The starting design was an antibody Fv that sat against strands and loops of a (2Fe-2S) ferredoxin domain-containing protein from Cyanophyceae. The structures and outcomes here were computed rather than measured, so read every effect on binding as a prediction.

Target sequence: MVENSQVERRLLVCQNRTCRKQGSAKILAAFQAFDTPNIAVEKSGCLGQCGNGPMVLVLPEEIWYSHVHIDKVSAVVEKHLLGGVPVKKMLYS

Starting Fv: VH: QVQLQESGPGLVKPSQTLSLTCSFSGFSLSHNDMGVGWIRQPSGKGLEWLAHIYWDDDKSYNPSLKSRLTISKDTSKNQVSLKITSVTAADTAVYFCAHEYHLRKRPGYWGQGTLVTVSS VL: DIQMTQSTSSLSASVGDRVTITCRASQSVYYSLNWYQQKPGKAVKLLIYYTAYPHSGVPSRFSGSGSGTDYTLTISSLQQEDFATYFCQQGDDLPYTFGQGTKLEIK

In silico complex, binder last:
């Protein structure tokens, strides 16, 4: 069964081996613990930049964050996912 | 406003080298994250990704053709070139170039394509 | 290489119909699945990126869904201009690969 009738946005956390060595499993779990209606928090395969991990992609904007360590998770959730404004200092381009 | 245009020889003889040029506007390879890819389509068939090159000269090739492909860029001219050596009839196709952002993992805006026929 | 399969090569439909086109990957592509539209004599057009998100200027009747290996493109009310060939493409791993295409024809 689909979780909700429609998922509008996604946050993808890389779970490639390199990103997992940098702690991305813990980061995925941390994002999943927030109550973010209409935002699906999912794992991803290789995002192509795991050396800069943990890597996170927010859709539909295609905003990439790098070095998303545990202390950064709440800022992404509160400012970007709930507040609608990307965390400019964390952007990876 | 992103525009790409392919140019090529139209007709190439077997065993020769096919050279293609993509000229583009609305973006520059002097900017981070910008790239150009090449895709081809034989008549009545599917699309085959060939190669891409990014602003920092990072390149990737389709492994099935890697030994015959060379991609290069001229940033000041807003051009990207593709060479395919030792062509056969199987290389007859419409060739497209497309802009690719480094992190988006897809061709974005495409040119209209140029037909290349390999024939004696 | 990740193989992309569009099991239906040709599909007949009428204006106003709801149309669904399917795409299956040989392994999980983790939402990195895009849809393209191709009409004769025109540039290929990106419709949907990352499974579900319309590219700029794409009409709202186009939508995408899926996960893992199975993905779909839906046209909710077919218009005359939608008769074209539709391709899926995975971006999870190089080489990027496309489905063989589904040609949507007037019934």
């Amino acid at each position: 069964m689909v979780e909700n009738s429609q998922v509008e946005r996604r946050l993808l956390v890389c779970q490639n081996r390199t990103c997992r060595k940098q702690g991305s499993a813990k980061i995925l779990a941390a994002f999943q613990a927030f109550d973010t209606p209409n935002i699906a928090v999912e794992k991803s395969g290789c995002l192509g930049q795991c050396g800069n991990g943990p890597m996170v992609l927010v859709l539909p904007e295609e905003i990439w964050y790098s070095h998303v360590h545990i202390d950064k998770v709440s800022a992404v959730v509160e400012k970007h996912l709930l507040g609608g404004v990307p965390v400019k200092k964390m952007l990876y381009s | 406003q992103v525009q790409l245009q392919e140019s090529g020889p139209g007709l190439v003889k077997p065993s020769q080298t096919l050279s293609l040029t993509c000229s583009f506007s609305g973006f520059s390879l002097s900017h981070n994250d910008m790239g150009v890819g090449w895709i081809r389509q034989p008549s009545g068939k599917g699309l085959e990704w060939l190669a891409h090159i990014y602003w920092d000269d990072d390149k990737s090739y389709n492994p099935s053709l890697k030994s015959r492909l060379t991609i290069s860029k001229d940033t000041s001219k807003n051009q990207v070139s593709l060479k395919i050596t030792s062509v056969t009839a199987a290389d007859t196709a419409v060739y497209f170039c497309a802009h690719e952002y480094h992190l988006r993992k897809r061709p974005g805006y495409w040119g209209q394509g140029t037909l290349v026929t390999v024939s004696s | 290489d990740i193989q992309m399969t569009q099991s239906t090569s040709s599909l007949s439909a009428s204006v106003g119909d709801r149309v669904t086109i399917t795409c299956r990957a040989s392994q999980s592509v983790y939402y990195s699945l895009n849809w393209y539209q191709q009409k004769p004599g025109k540039a290929v057009k990106l419709l949907i990126y990352y499974t579900a998100y319309p590219h700029s200027g794409v009409p709202s009747r186009f939508s995408g869904s899926g996960s893992g290996t199975d993905y779909t493109l839906t046209i909710s009310s077919l218009q005359q201009e939608d008769f074209a060939t539709y391709f899926c493409q995975q971006g999870d791993d190089l080489p990027y690969t496309f489905g063989q295409g589904t040609k949507l024809e007037i019934k």

Numbering is sequential along each chain, and antibody residues are marked VH or VL. In CDR-H3, VH L103 packed against target Q49, W64 and Y92, VH K105 hydrogen-bonded to the target L47 backbone, and VH R104 and R106 formed salt bridges with target E62. VL tyrosines Y30, Y31, Y49, Y50 and Y53 supplied the other main contacts. This design was the first template, meaning the best design so far, from which each trial was made.

## Trial 1: VH R104K, VL Y50L

VH R104K with VL Y50L ranked far worse than the template. The arginine had paired with target E62, and the CDR-L2 tyrosine had covered target L12, L57 and L59. The variant had no reliable pose. Lysine keeps the charge and leucine the hydrophobicity, so shape may have mattered, though neither mutation was isolated.

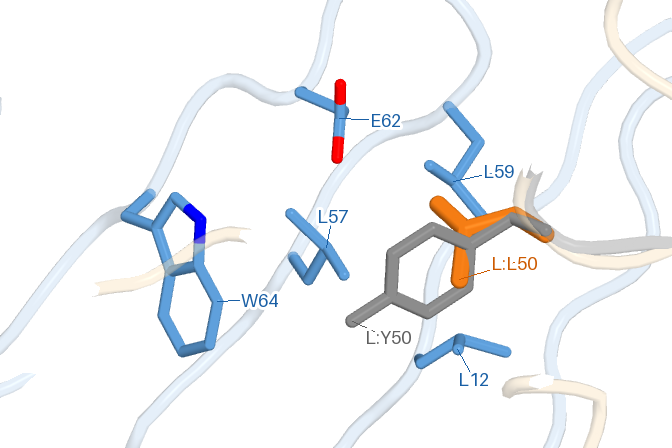
VL Y50L is laid onto the template's pose near target L12, L57 and L59, with the old side chain gray, the new one orange and target residues blue. The close-ups each come from a single predicted structure, whose polar contacts are dashed; the text follows the consensus of the predictions, so the two can differ.

## Trial 2: VH L103I

VH L103I underperformed badly in silico. Leucine had nestled against target Q49, W64 and Y92, whereas the isoleucine variant could not be placed confidently. Isoleucine is equally large but branches nearer the backbone, which may have spoiled the fit or shifted the loop.

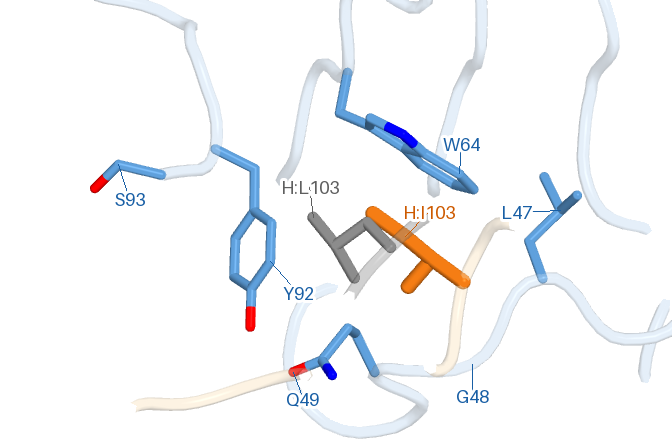
VH L103I is shown with target Q49, W64 and Y92.

## Trial 3: VH D33F, VH L103W

Combining VH D33F and L103W gave a much worse ranking. VH D33, in CDR-H1, had only grazed target S93, while VH L103 had lain against the target's aromatic rings. No dependable pose emerged. Tryptophan may have been too bulky, but the added phenylalanine could also be responsible.

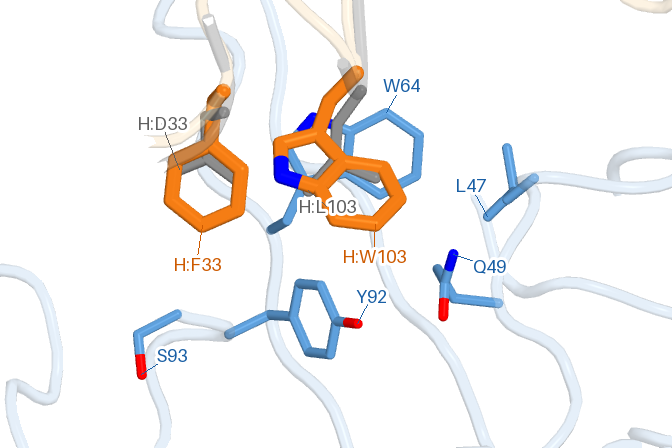
VH L103W and D33F appear with target Q49, W64, Y92 and S93.

## Trial 4: VL Y30V, VL Y50N

VL Y30V plus Y50N ranked far below the template. VL Y30, in CDR-L1, had rested on target S44 and G45, and VL Y50 on the target's leucine patch. The new placement was uncertain. Smaller side chains probably covered these surfaces poorly, and polar asparagine is an unlikely partner for leucines.

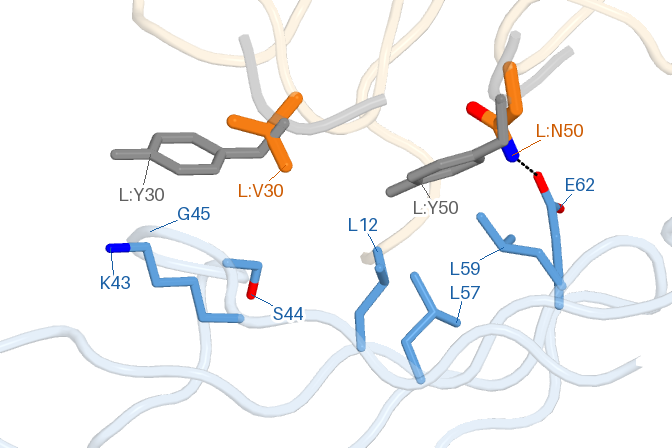
VL Y50N and Y30V are drawn with target L12, S44, G45, L57 and L59.

## Trial 5: VH N32K

VH N32K outperformed the template by a wide margin in silico. The CDR-H1 asparagine had made no consistent contact, but lysine packed against S93, the last residue of the target sequence. Its longer, flexible side chain plausibly bridged the gap. This variant became the template.

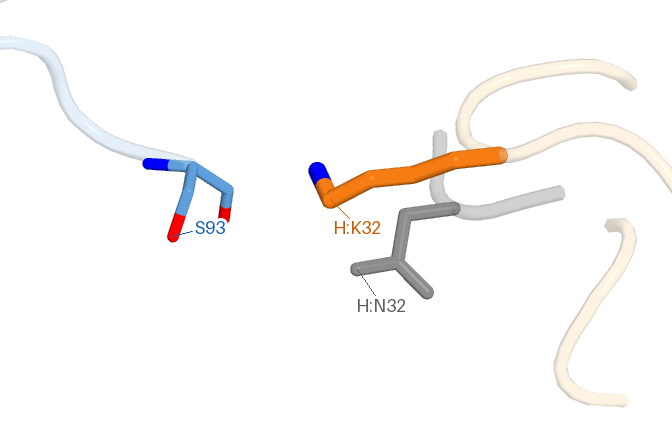
VH N32K is shown beside target S93.

## Trial 6: VL Y31E, VL A52S

With VL Y31E and A52S, the ranking fell sharply. The tyrosine had packed against target R10 and E42, while the alanine had just brushed R10. The variant lacked a trustworthy pose. Although glutamate could in principle pair with target R10, losing the ring and placing an acid near target E42 may have cost more.

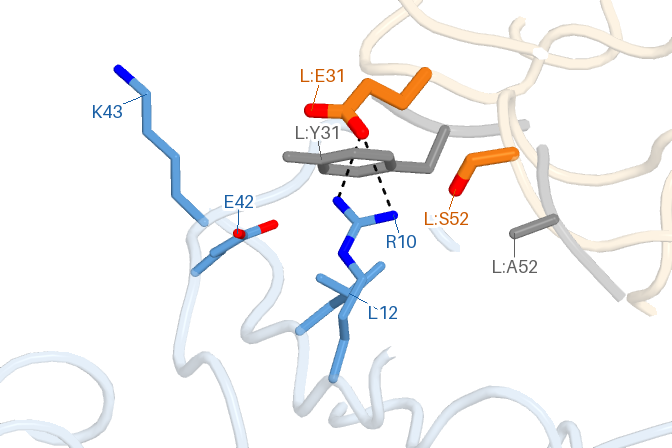
VL Y31E and A52S appear with target R10, L12, E42 and K43.

## Trial 7: VH R104H

VH R104H ranked worse. Histidine kept the packing against target E62 and W64, but a hydrogen bond replaced the salt bridge to E62. Elsewhere, VH K32 gained contact with target Y92, and VH K105 lost its packing against target L47. A shorter, mostly neutral side chain probably complemented the carboxylate less well.

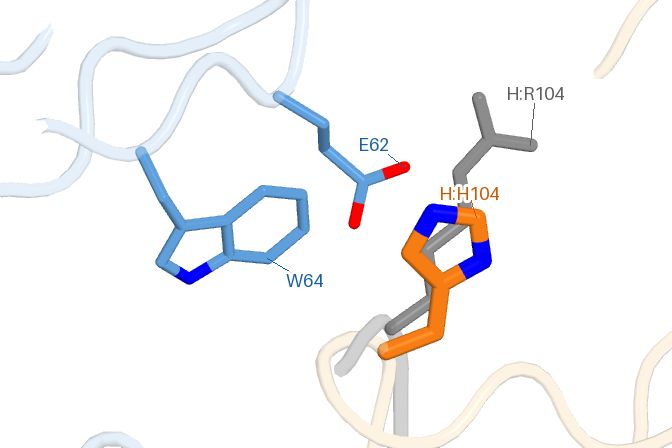
VH R104H is shown with target E62 and W64.

## Trial 8: VH R106E, VL Y30F

VH R106E together with VL Y30F strongly underperformed in silico. The first reversed a charge that had paired with target E62, and the second removed the hydroxyl from a ring lying along target K43, S44 and G45. Repulsion is a plausible cause, but the pose was unresolved and this trial could not separate the mutations.

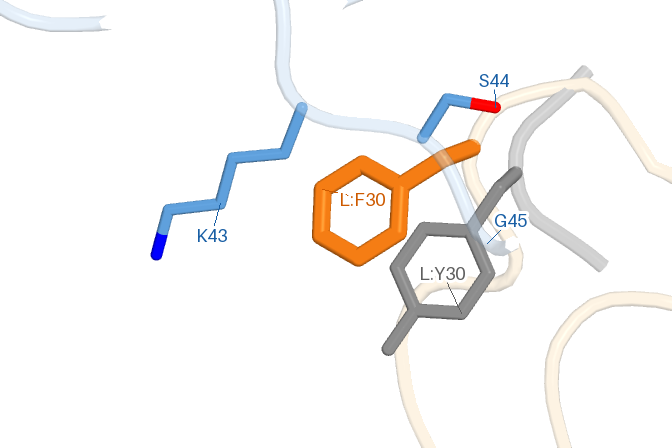
VL Y30F is drawn beside target K43, S44 and G45.

## Trial 9: VH R106Y, VL Y31F

Pairing VH R106Y with VL Y31F ranked far worse. Tyrosine could not reproduce the arginine's salt bridge to target E62, and phenylalanine made the ring beside target R10 and E42 less polar. Either loss could have mattered, and there was no secure pose to inspect.

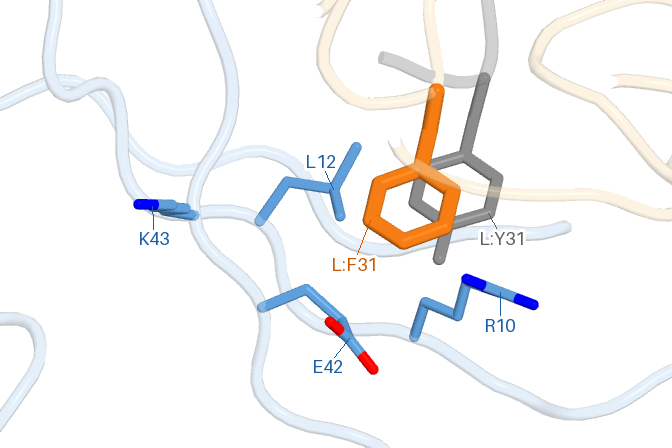
VL Y31F appears with target R10, L12, E42 and K43.

## Trial 10: VL Y30W, VL Y49N

The variant carrying VL Y30W and Y49N fell far behind in the ranking. VL Y30 had lain along target K43 to G45, while the framework residue VL Y49 had hydrogen-bonded to the target P60 backbone and packed against E62. No convincing pose remained. Tryptophan may have crowded its site, or asparagine may have been too short to reach the target.

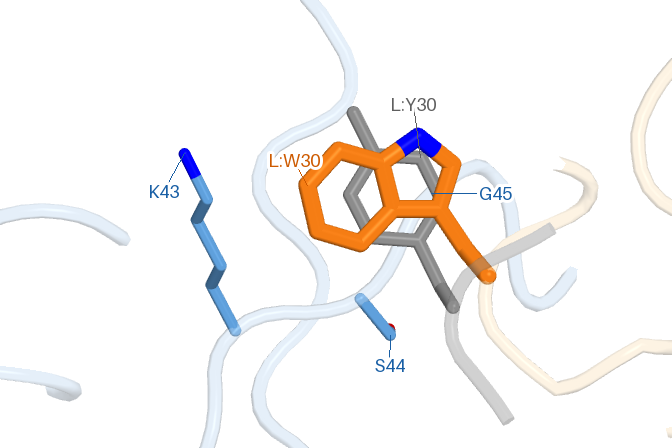
VL Y30W is shown with target K43, S44 and G45.

## Trial 11: VH K32R

VH K32R ranked about level with the template. Arginine only skimmed target S93, where lysine had packed, which suggests that a long, positive side chain mattered more than that exact contact. The template kept lysine.

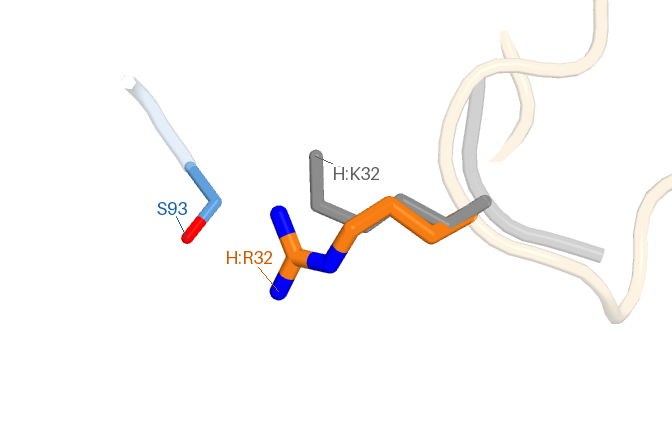
VH K32R is drawn beside target S93.

## Trial 12: VH K32W

VH K32W underperformed heavily in silico. Tryptophan still packed against target S93, but VH R104 lost target W64, VH K105 lost the template's hydrogen bond to the target C46 backbone, and VL Y50 traded target L12 for E62. The bulky, uncharged ring may have nudged the Fv out of position.

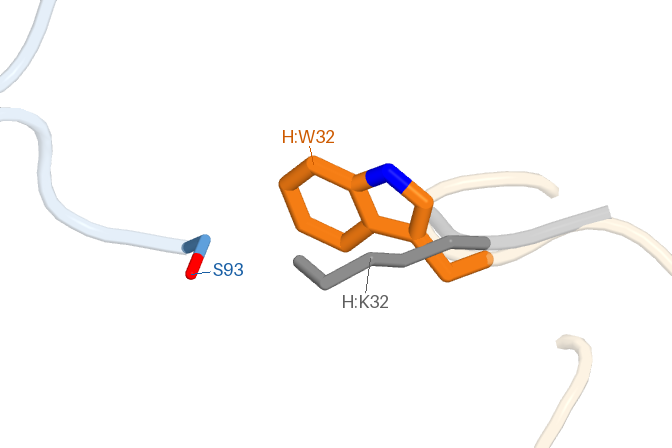
VH K32W appears next to target S93.

## Trial 13: VH R106E

On its own, VH R106E ranked far worse. Arginine had formed a salt bridge with target E62, and the glutamate variant had no reliable placement, probably because like charges repelled. This mutation was enough for a drop like that in trial 8, leaving the effect of VL Y30F unknown.

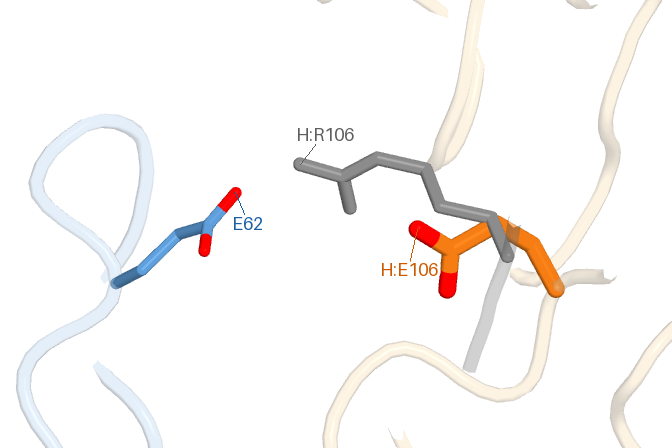
VH R106E is shown with target E62.

## Trial 14: VH H102N, VH K105I

VH H102N and K105I together ranked much worse. The histidine had lightly touched target Q49, W64 and Y92, while the lysine had packed against target L47 and hydrogen-bonded to the C46 backbone. Isoleucine's side chain cannot donate such a bond, which may explain the drop, but the pose was uncertain and neither mutation was tested alone.

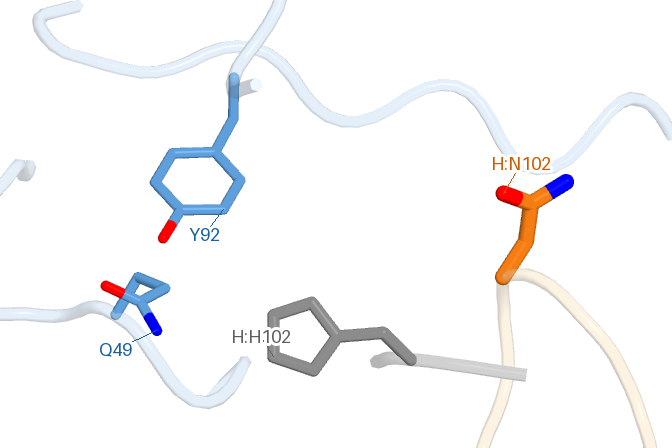
VH H102N is laid onto the template's pose near target Q49 and Y92.

## Trial 15: VH L103G, VL Y30F

In silico, VH L103G with VL Y30F greatly underperformed. Leucine had contacted target G48, Q49, W64 and Y92, and tyrosine target K43 to G45. The variant could not be positioned with confidence. Glycine probably left a gap and loosened CDR-H3, though the missing hydroxyl may have contributed.

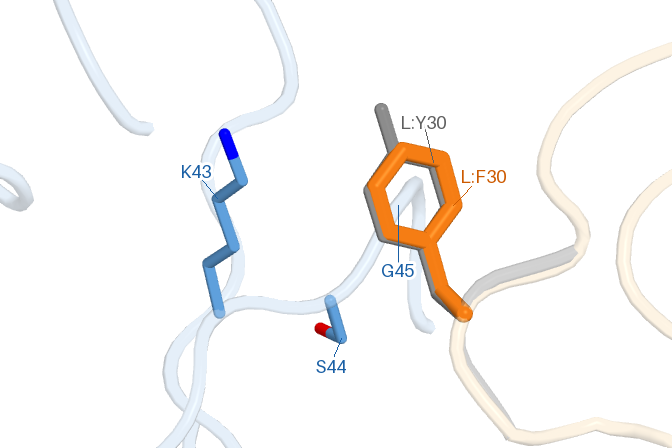
VL Y30F is laid onto the template's pose beside target K43, S44 and G45.

## Trial 16: VH M34Q, VL D92Q

VH M34Q with VL D92Q ranked better. VH position 34 had no persistent target contact before or after. In CDR-L3, aspartate had barely reached target G45 and C46, whereas glutamine packed against G45. A longer, neutral amide may suit this loop, although an indirect effect of VH M34Q cannot be excluded. Both mutations entered the template.

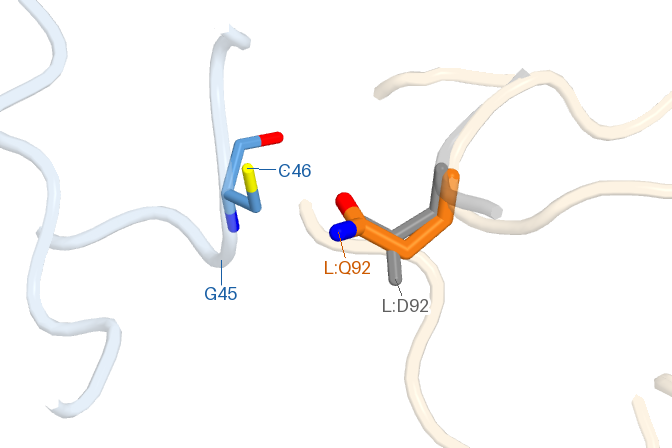
VL D92Q is shown with target G45 and C46.

## Trial 17: VH H31E, VL P54L

Adding VH H31E and VL P54L outperformed the template in silico. Neither original residue had steadily touched the target, nor did the new glutamate. The CDR-L2 leucine, however, packed against target E3 and made a backbone hydrogen bond to N4, which VL Y53 now also contacted. Replacing proline frees a backbone NH and may have helped engage this helix, though the gain belongs to the pair. Both were kept.

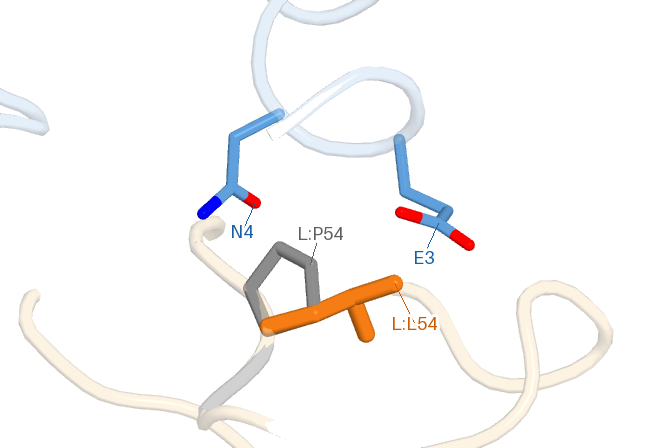
VL P54L appears with target E3 and N4.

## The final design and what the target favors

The best design came from trial 17 and ranked far better than the start, with a confidently predicted interface. It carried VH H31E, N32K and M34Q, plus VL P54L and D92Q.

Final Fv: VH: QVQLQESGPGLVKPSQTLSLTCSFSGFSLSEKDQGVGWIRQPSGKGLEWLAHIYWDDDKSYNPSLKSRLTISKDTSKNQVSLKITSVTAADTAVYFCAHEYHLRKRPGYWGQGTLVTVSS VL: DIQMTQSTSSLSASVGDRVTITCRASQSVYYSLNWYQQKPGKAVKLLIYYTAYLHSGVPSRFSGSGSGTDYTLTISSLQQEDFATYFCQQGQDLPYTFGQGTKLEIK

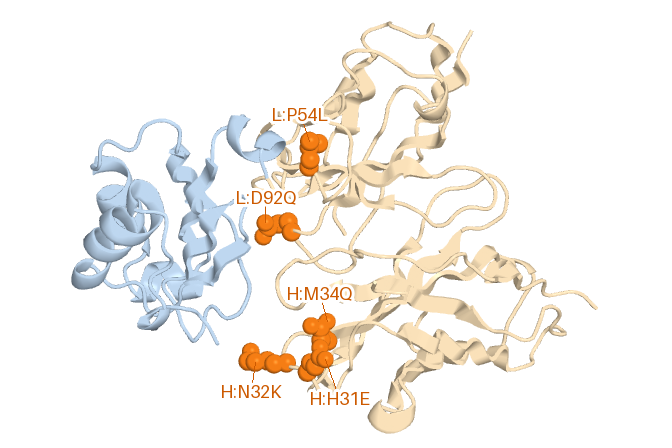
The final complex shows the target in pale blue and the binder in pale orange, with side chains that differ from the start as orange spheres.

The predictions favored a CDR-H3 with leucine at VH 103 against target W64 and Y92, arginines at VH 104 and 106 for target E62, and lysine at VH 105 for the target C46 backbone. Tyrosines at VL 30, 31, 49, 50 and 53 carried much of the remaining interface, although VL Y53 was never varied and the others changed only in paired mutations.

Around that core, the models preferred a long, positive side chain at VH 32. With less certainty, since each came with a second mutation, they also favored glutamine at VL 92 and leucine at VL 54. They argued against placing an acid opposite target E62, reshaping VH L103, shrinking the VL tyrosines or putting tryptophan at VH 32.